Side-chain swaps in an antibody Fv against a Sporosarcina GntR-type protein

The target was the HTH gntR-type domain-containing protein from Sporosarcina, or possibly one domain of it: MFIEIDMDSEVPIYIQLMNGLIEAIANGTLQTGNTLPSVRALASDLGINMHTVNKTYRELEKKGLVQIIPKSGTIVQQRTVDEAKLQQFTHLIRPMMAELLANGLTEEQVHQLSSDIMISIKEGDQ

The starting Fv, with its heavy chain (HC) and light chain (LC) each numbered sequentially, was: VH: EVQLQESGAELVRPGTSVKMSCKAAGYTFTNKRLGWVKQRPGHGLEWIGDIRPGNGQTNYNEKFKGKATLTADTSSSTAYMQLSSLTSEDSALYYCARRRFTDGKLKAYWGQGTLVTVSA VL: DIVMTQSPASLSASVGETVTITCRASENIGYDLTWYQQKQGKSPQLLVYNARRLAEGVPSRFSGSGSGTQFSLKINSLQPEDFGSYYCQHDDLQGSTFGTGTKLEIK

Predicted structure:
Amino acid sequence: MFIEIDMDSEVPIYIQLMNGLIEAIANGTLQTGNTLPSVRALASDLGINMHTVNKTYRELEKKGLVQIIPKSGTIVQQRTVDEAKLQQFTHLIRPMMAELLANGLTEEQVHQLSSDIMISIKEGDQ
Amino acid sequence: EVQLQESGAELVRPGTSVKMSCKAAGYTFTNKRLGWVKQRPGHGLEWIGDIRPGNGQTNYNEKFKGKATLTADTSSSTAYMQLSSLTSEDSALYYCARRRFTDGKLKAYWGQGTLVTVSA
Amino acid sequence: DIVMTQSPASLSASVGETVTITCRASENIGYDLTWYQQKQGKSPQLLVYNARRLAEGVPSRFSGSGSGTQFSLKINSLQPEDFGSYYCQHDDLQGSTFGTGTKLEIK
């Protein structure tokens, strides 16, 4: 698994790693039931602190994307989206959608942008 | 640049199996799904399935479950498809293919196709 | 399972004409629709992705449109090199489906 970390970015390393892993799950590189690398192995491969990787895995578990199982590792979860989760995503997305419209994008342009983003995630490199 | 080189034509008998290959170059083979597509003469394109070589995960068109088996050898950057219990319906051209999004553009890469002829 | 149905199955046209090929999805697929061109004896080549985006090197006489369940590929001012077969495709992370195909022949 290859994830690019920019040590010069203003974005914290654990967020960069988390976003890379989320995209790997979204595009099917990591599938339900797959085990993520151990915290030690991934930290060594990326040249980053084990605490950073551990924090990332805990955040992914909070999001319901993985389950940390003692002695068995961190496993990609089968995802379900109920009404509460959907409402949570709606709340996060609403300000960005409003900003797009405020900048003069039409509804059609917003839909096309969303589609372009989704294909870049599905077919892009991590 | 991505290149996909498929194995040569096969002439095989009904009831047997055939295994064809797709050798990949120009990208990180282990990280990317690679698809297989069937095209019979006079018929359109038919998706068979895909594989992610790094972890061996596969998706199959339900029609081809039990017919096609997808595997990969990461050390040689080569994907394989085995077709079992061959019939005349399996006579076709078989492609490997993938898509890649970089620099704001989607590109598609196809092998040249492997012709399989099932003949008594 | 998503079924992709193309219309017409075959089409005869003259150089210089404008033609339209349609693709219908059995359920809403948003903008996630790709068009391929296949000339006889060649591998398929990408024409349009995301319903409306031209692939690199594709002439501007090609255009894609539509969303949801109804999509079109339009070819303005048909050229001799445009004759061949056309396929739409929807690609889901768990599977893919090609349309039934449209053969475009010289009249």

All structures, and the direction of every change in binding, came from computation and were not checked by experiment.

In the HC R99V variant, predicted recognition of the target was about equal to that of the starting design, which remained the reference, meaning the best design so far. The arginine, in CDR-H3, had rested against target E123 and formed a salt bridge with it. Valine kept the contact but had no charge to offer, which suggested that this salt bridge was dispensable in the starting design.

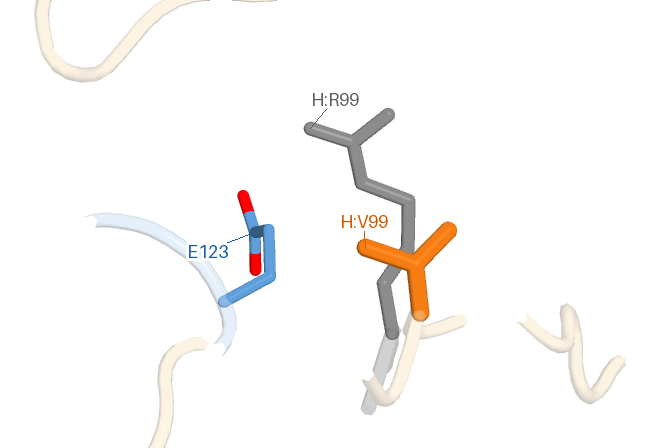
HC R99V is shown beside target E123, with the old side chain in gray, the new one in orange and the target in blue. Dashes in these pictures mark polar contacts in a single prediction; some don't hold up in repeat predictions, and the text doesn't count them.

The swap HC R33G, in CDR-H1, was predicted to be destabilizing for binding. HC R33 had also formed a salt bridge with target E123. The variant could not be placed reliably on the target, so there were no new contacts to inspect. Glycine removes the charge and makes the backbone more flexible, and either effect could have been responsible. The reference kept its arginine.

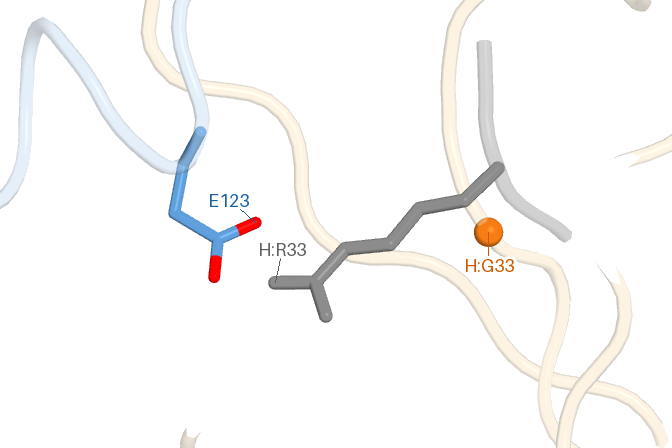
HC R33G is shown with target E123.

Introducing HC R99K gave no real shift in predicted binding. Lysine lay against target E123 but, despite its positive charge, did not reproduce the arginine's salt bridge. As with valine, simple contact appeared to be enough in this setting, and the reference was unchanged.

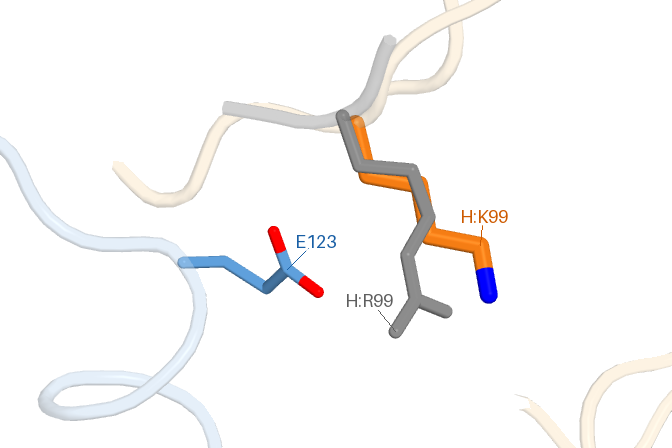
HC R99K is shown with target E123.

The sequence containing HC L106I was predicted to bind the target far more loosely. The CDR-H3 leucine had nestled against target I119 and E123, whereas the isoleucine variant yielded no trustworthy model of the complex, leaving the loss unexplained by contacts. Isoleucine is equal in size but branches closer to the backbone, so a mismatch of shape was one plausible cause. The swap was discarded.

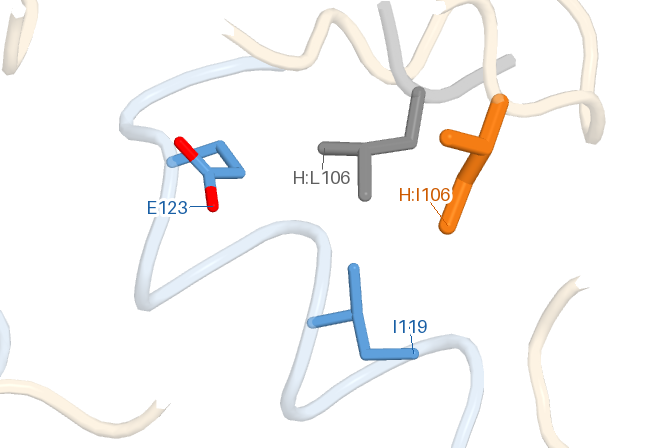
HC L106I is shown with target I119 and E123.

In the LC L93M variant, modelled recognition was on a par with the reference. Methionine at this CDR-L3 position touched target N27 and K122, just as leucine had. Elsewhere, HC R52 gained a hydrogen bond to target T29, and LC Y31 lost its contact with target H111. One medium-sized hydrophobic side chain seemed to stand in for another, and leucine stayed.

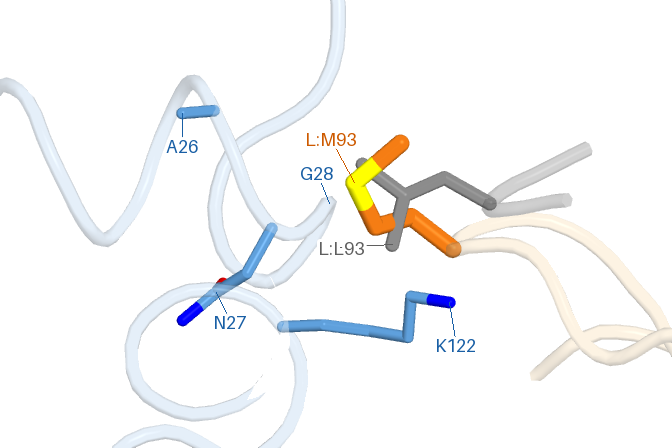
LC L93M is shown with target A26, N27, G28 and K122.

For HC N55T, in CDR-H2, the computed verdict was that it stabilized binding. Asparagine had made a hydrogen bond to the backbone of target T29. Threonine preserved that bond and also packed against T29, as suits a side chain bearing both a hydroxyl and a methyl group.

Other contacts rearranged too. HC R52 let go of target G28, settled against target N27 and formed a hydrogen bond to the backbone of target K122. HC K32 gained packing with target G124 while losing its salt bridge to target D125. The benefit may have come from the closer fit at T29, from these shifts, or from both. This variant became the reference.

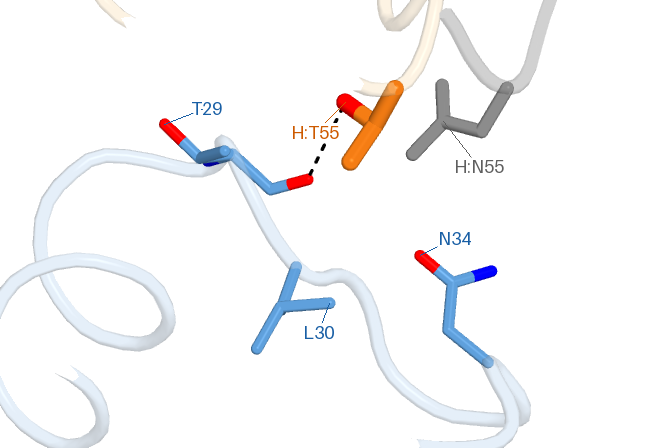
HC N55T is shown with target T29, L30 and N34.

Introducing HC R99K into this new reference brought a decline in predicted binding. Lysine again kept the contact with target E123 and lost the salt bridge, although it also escaped the arginine's close approach to the like-charged target K122. HC L106 lost its contact with target I119 and LC D91 lost a salt bridge to target K122, while HC K32 regained its bridge to target D125.

Since the same swap had been neutral earlier, the missing bridge to E123 was unlikely to be the whole explanation. The cost seemed to depend on the surrounding interface, which is a reason to retest a swap after the reference changes. Arginine was retained.

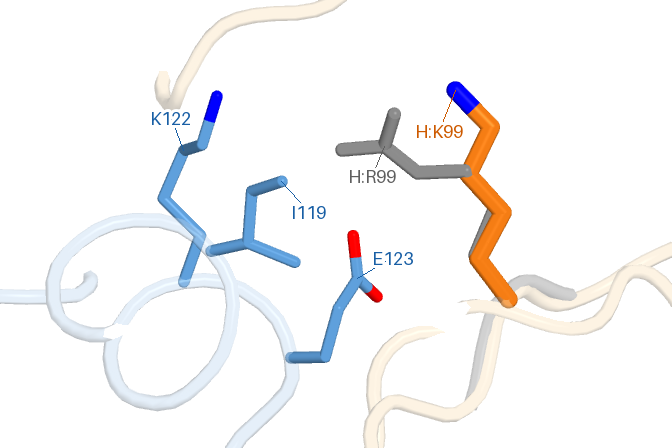
HC R99K is shown with target I119, K122 and E123.

The sequence containing LC L93F was predicted to bind more tightly. Leucine had reached target N27 and K122, and phenylalanine held on to these while extending to target A26 and I121. The broad, flat ring probably covered this patch of helical surface more fully than leucine or methionine could. The gain came even though LC D91 lost its salt bridge to target K122. The reference now carried HC N55T and LC L93F.

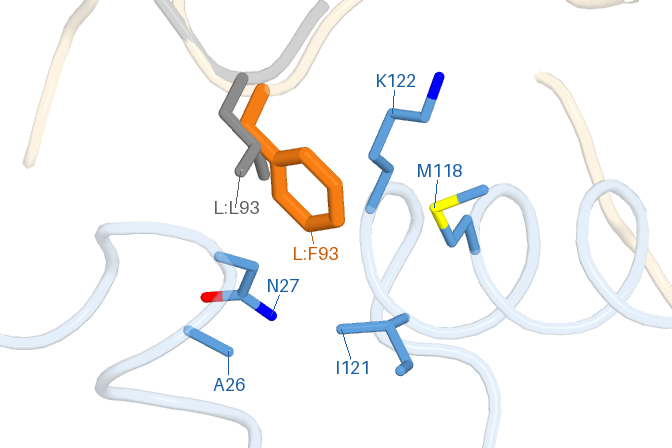
LC L93F is shown with target A26, N27, M118, I121 and K122.

In the LC F93G variant, predicted recognition was poorer than in the reference. Glycine only grazed target N27 and K122, and the contacts with target A26 and I121 disappeared. HC R99 no longer sat close to the like charge of target K122, but any relief was evidently too small to compensate. The result supported the idea that the ring's packing mattered, and phenylalanine stayed.

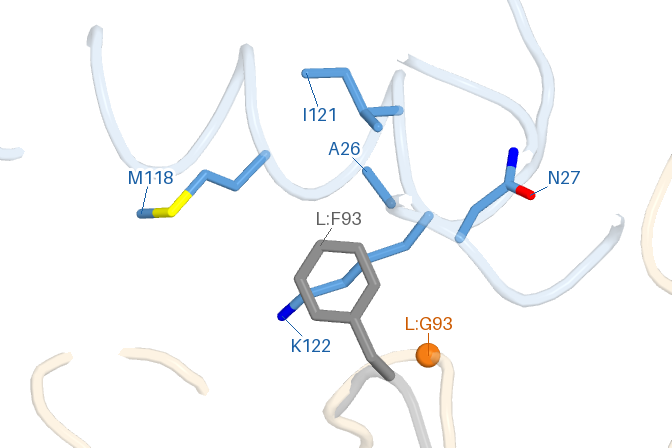
LC F93G is shown with target A26, N27, M118, I121 and K122.

The swap HC G54W, in CDR-H2, was computed to be neutral for binding. Glycine had made no consistent contact with the target, whereas tryptophan lay across target F2, T29 and L30. HC K32 also gained a salt bridge to target D125 and HC Q57 a hydrogen bond to target Q31, while a hydrogen bond between the backbones of HC R33 and target E123 was lost. The contacts did not make clear why so much added packing brought no benefit. The swap was not carried forward.

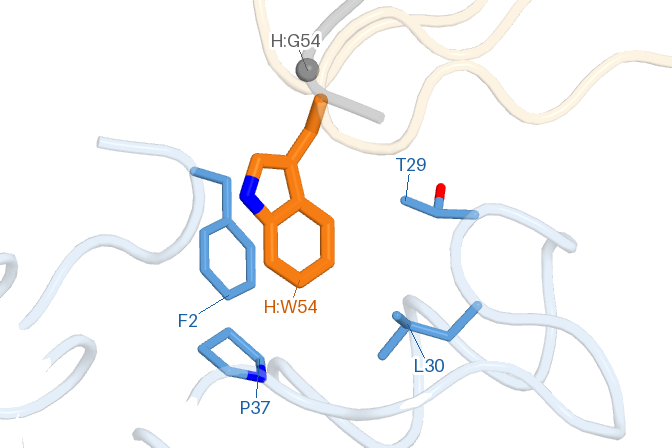
HC G54W is shown with target F2, T29, L30 and P37.

Introducing HC Q57L, also in CDR-H2, produced a steep decline in predicted binding. Glutamine had rested on target T29 and Q31, while leucine touched target G28 and Q31. Contacts in CDR-H1 gave way as well: HC T30 no longer packed against target F2, HC N31 lost its hydrogen bond to the backbone of that residue, and HC R33 lost its backbone bond to target E123. A purely hydrophobic side chain may have suited this polar loop badly and shifted the heavy chain's seating. The reference kept glutamine.

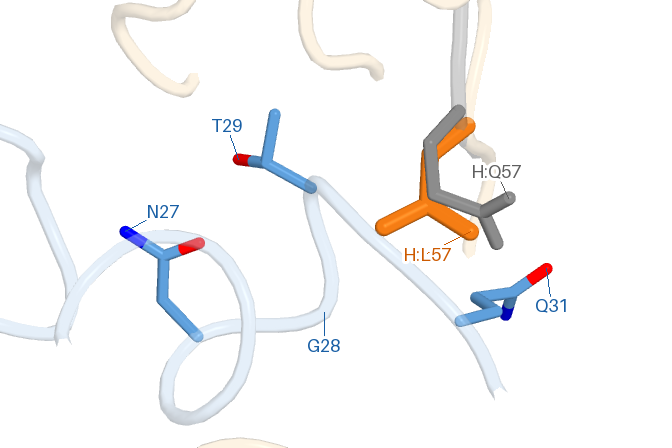
HC Q57L is shown with target N27, G28, T29 and Q31.

The sequence containing LC F93S was expected to bind more loosely than the reference. Serine formed a hydrogen bond to the backbone of target A26 and touched target N27, but gave up the ring's packing against target A26, I121 and K122. HC R52 gained contact with target G28, while HC T30, N31 and R33 lost the same interactions as in the HC Q57L variant. A new hydrogen bond apparently could not replace broad nonpolar coverage, so phenylalanine remained.

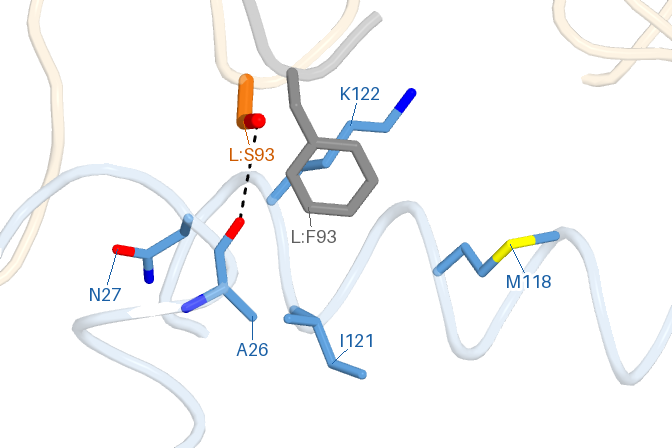
LC F93S is shown with target A26, N27, M118, I121 and K122.

In the LC N50T variant, computed recognition roughly matched the reference. The CDR-L2 asparagine had touched target S115 and made hydrogen bonds to target D116 and, through its own backbone, to target Q112. Threonine kept the bond to D116, lost the one to Q112, and packed along Q112, S115 and D116. LC Y31 also came into contact with target Q112. The extra packing may have balanced the lost bond, and the reference stood.

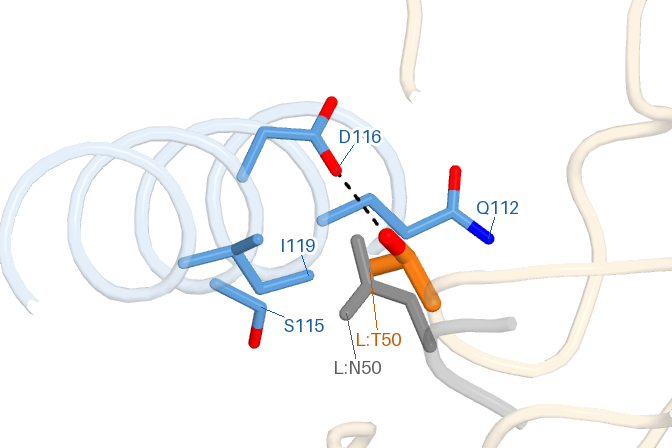
LC N50T is shown with target Q112, S115, D116 and I119.

For HC R100T, in CDR-H3, the predicted effect on binding was neutral. This arginine had formed a salt bridge with target D125 in the starting design, but in the current reference it only brushed that residue. Threonine made a hydrogen bond to D125 instead. Trading a loosely engaged charge for a short polar contact appeared to be an even exchange, and the swap was not adopted.

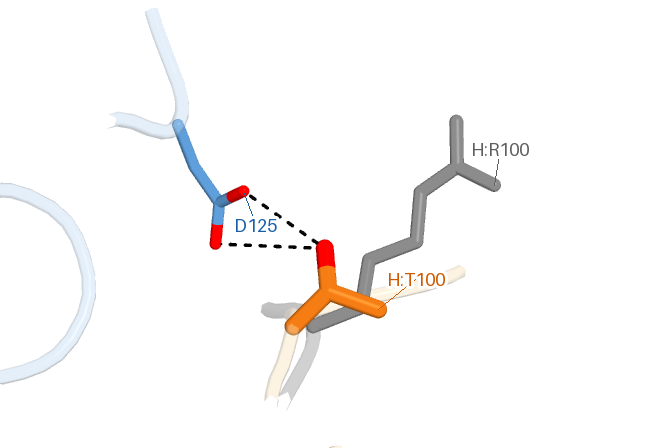
HC R100T is shown with target D125.

Introducing LC Y49R, at a framework position next to CDR-L2, gave an improvement in predicted binding. Tyrosine had made only glancing contact with target D116 and I119. Arginine formed a salt bridge with D116, an acidic residue also engaged by LC R53. In addition, LC N50 gained a hydrogen bond to target Q112, and HC N31 switched its hydrogen bond from the backbone of target F2 to target E4. Replacing an underused ring with a complementary charge was the likeliest source of the gain, and the swap was kept.

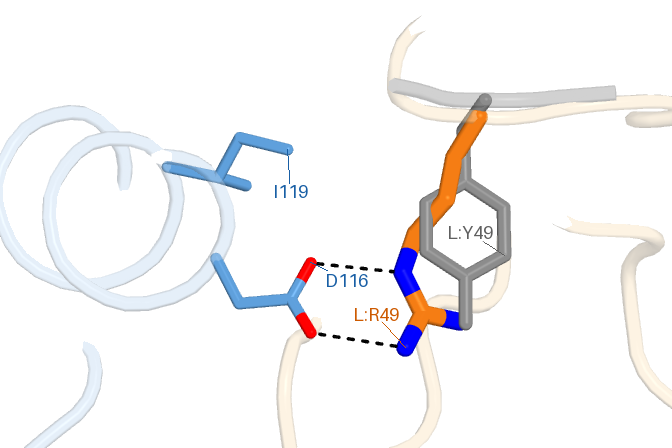
LC Y49R is shown with target D116 and I119.

The best design overall combined HC N55T, LC L93F and LC Y49R. It was predicted to bind far better than the starting Fv, and its interface was modelled with confidence.

Its sequence was: VH: EVQLQESGAELVRPGTSVKMSCKAAGYTFTNKRLGWVKQRPGHGLEWIGDIRPGTGQTNYNEKFKGKATLTADTSSSTAYMQLSSLTSEDSALYYCARRRFTDGKLKAYWGQGTLVTVSA VL: DIVMTQSPASLSASVGETVTITCRASENIGYDLTWYQQKQGKSPQLLVRNARRLAEGVPSRFSGSGSGTQFSLKINSLQPEDFGSYYCQHDDFQGSTFGTGTKLEIK

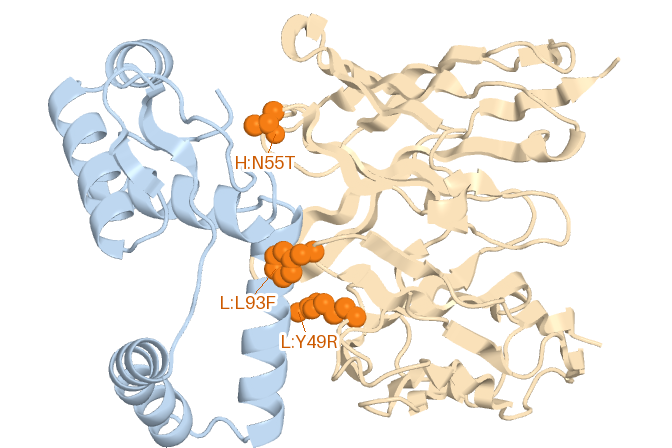
The whole final complex is shown with the target in pale blue, the binder in pale orange and the side chains that differ from the start as orange spheres.

Taken together, the predictions favored a binder that met the target's acidic residues with positive charge. LC R49 and R53 paired with target D116, and HC R33 and R99 with target E123. LC R52 bridged to target E108, HC R98 to target D125 and HC K32 to target E4, while the acidic LC D32 answered target K122. Of these positions, only LC 49, HC 33 and HC 99 were varied, so the case for the others rested on modelled contacts alone.

Alongside the charges, the predictions favored an aromatic ring at LC 93 to cover target A26, N27, I121 and K122, and a threonine at HC 55 to both bond with and pack against target T29. They preferred polar glutamine at HC 57 beside target Q31, and leucine at HC 106 against target I119. HC 54, HC 100 and LC 50 tolerated the swaps tried without gaining from them. The changes to avoid were a small residue at LC 93, glycine at HC 33, lysine at HC 99 once HC T55 was present and, above all, isoleucine at HC 106 or leucine at HC 57.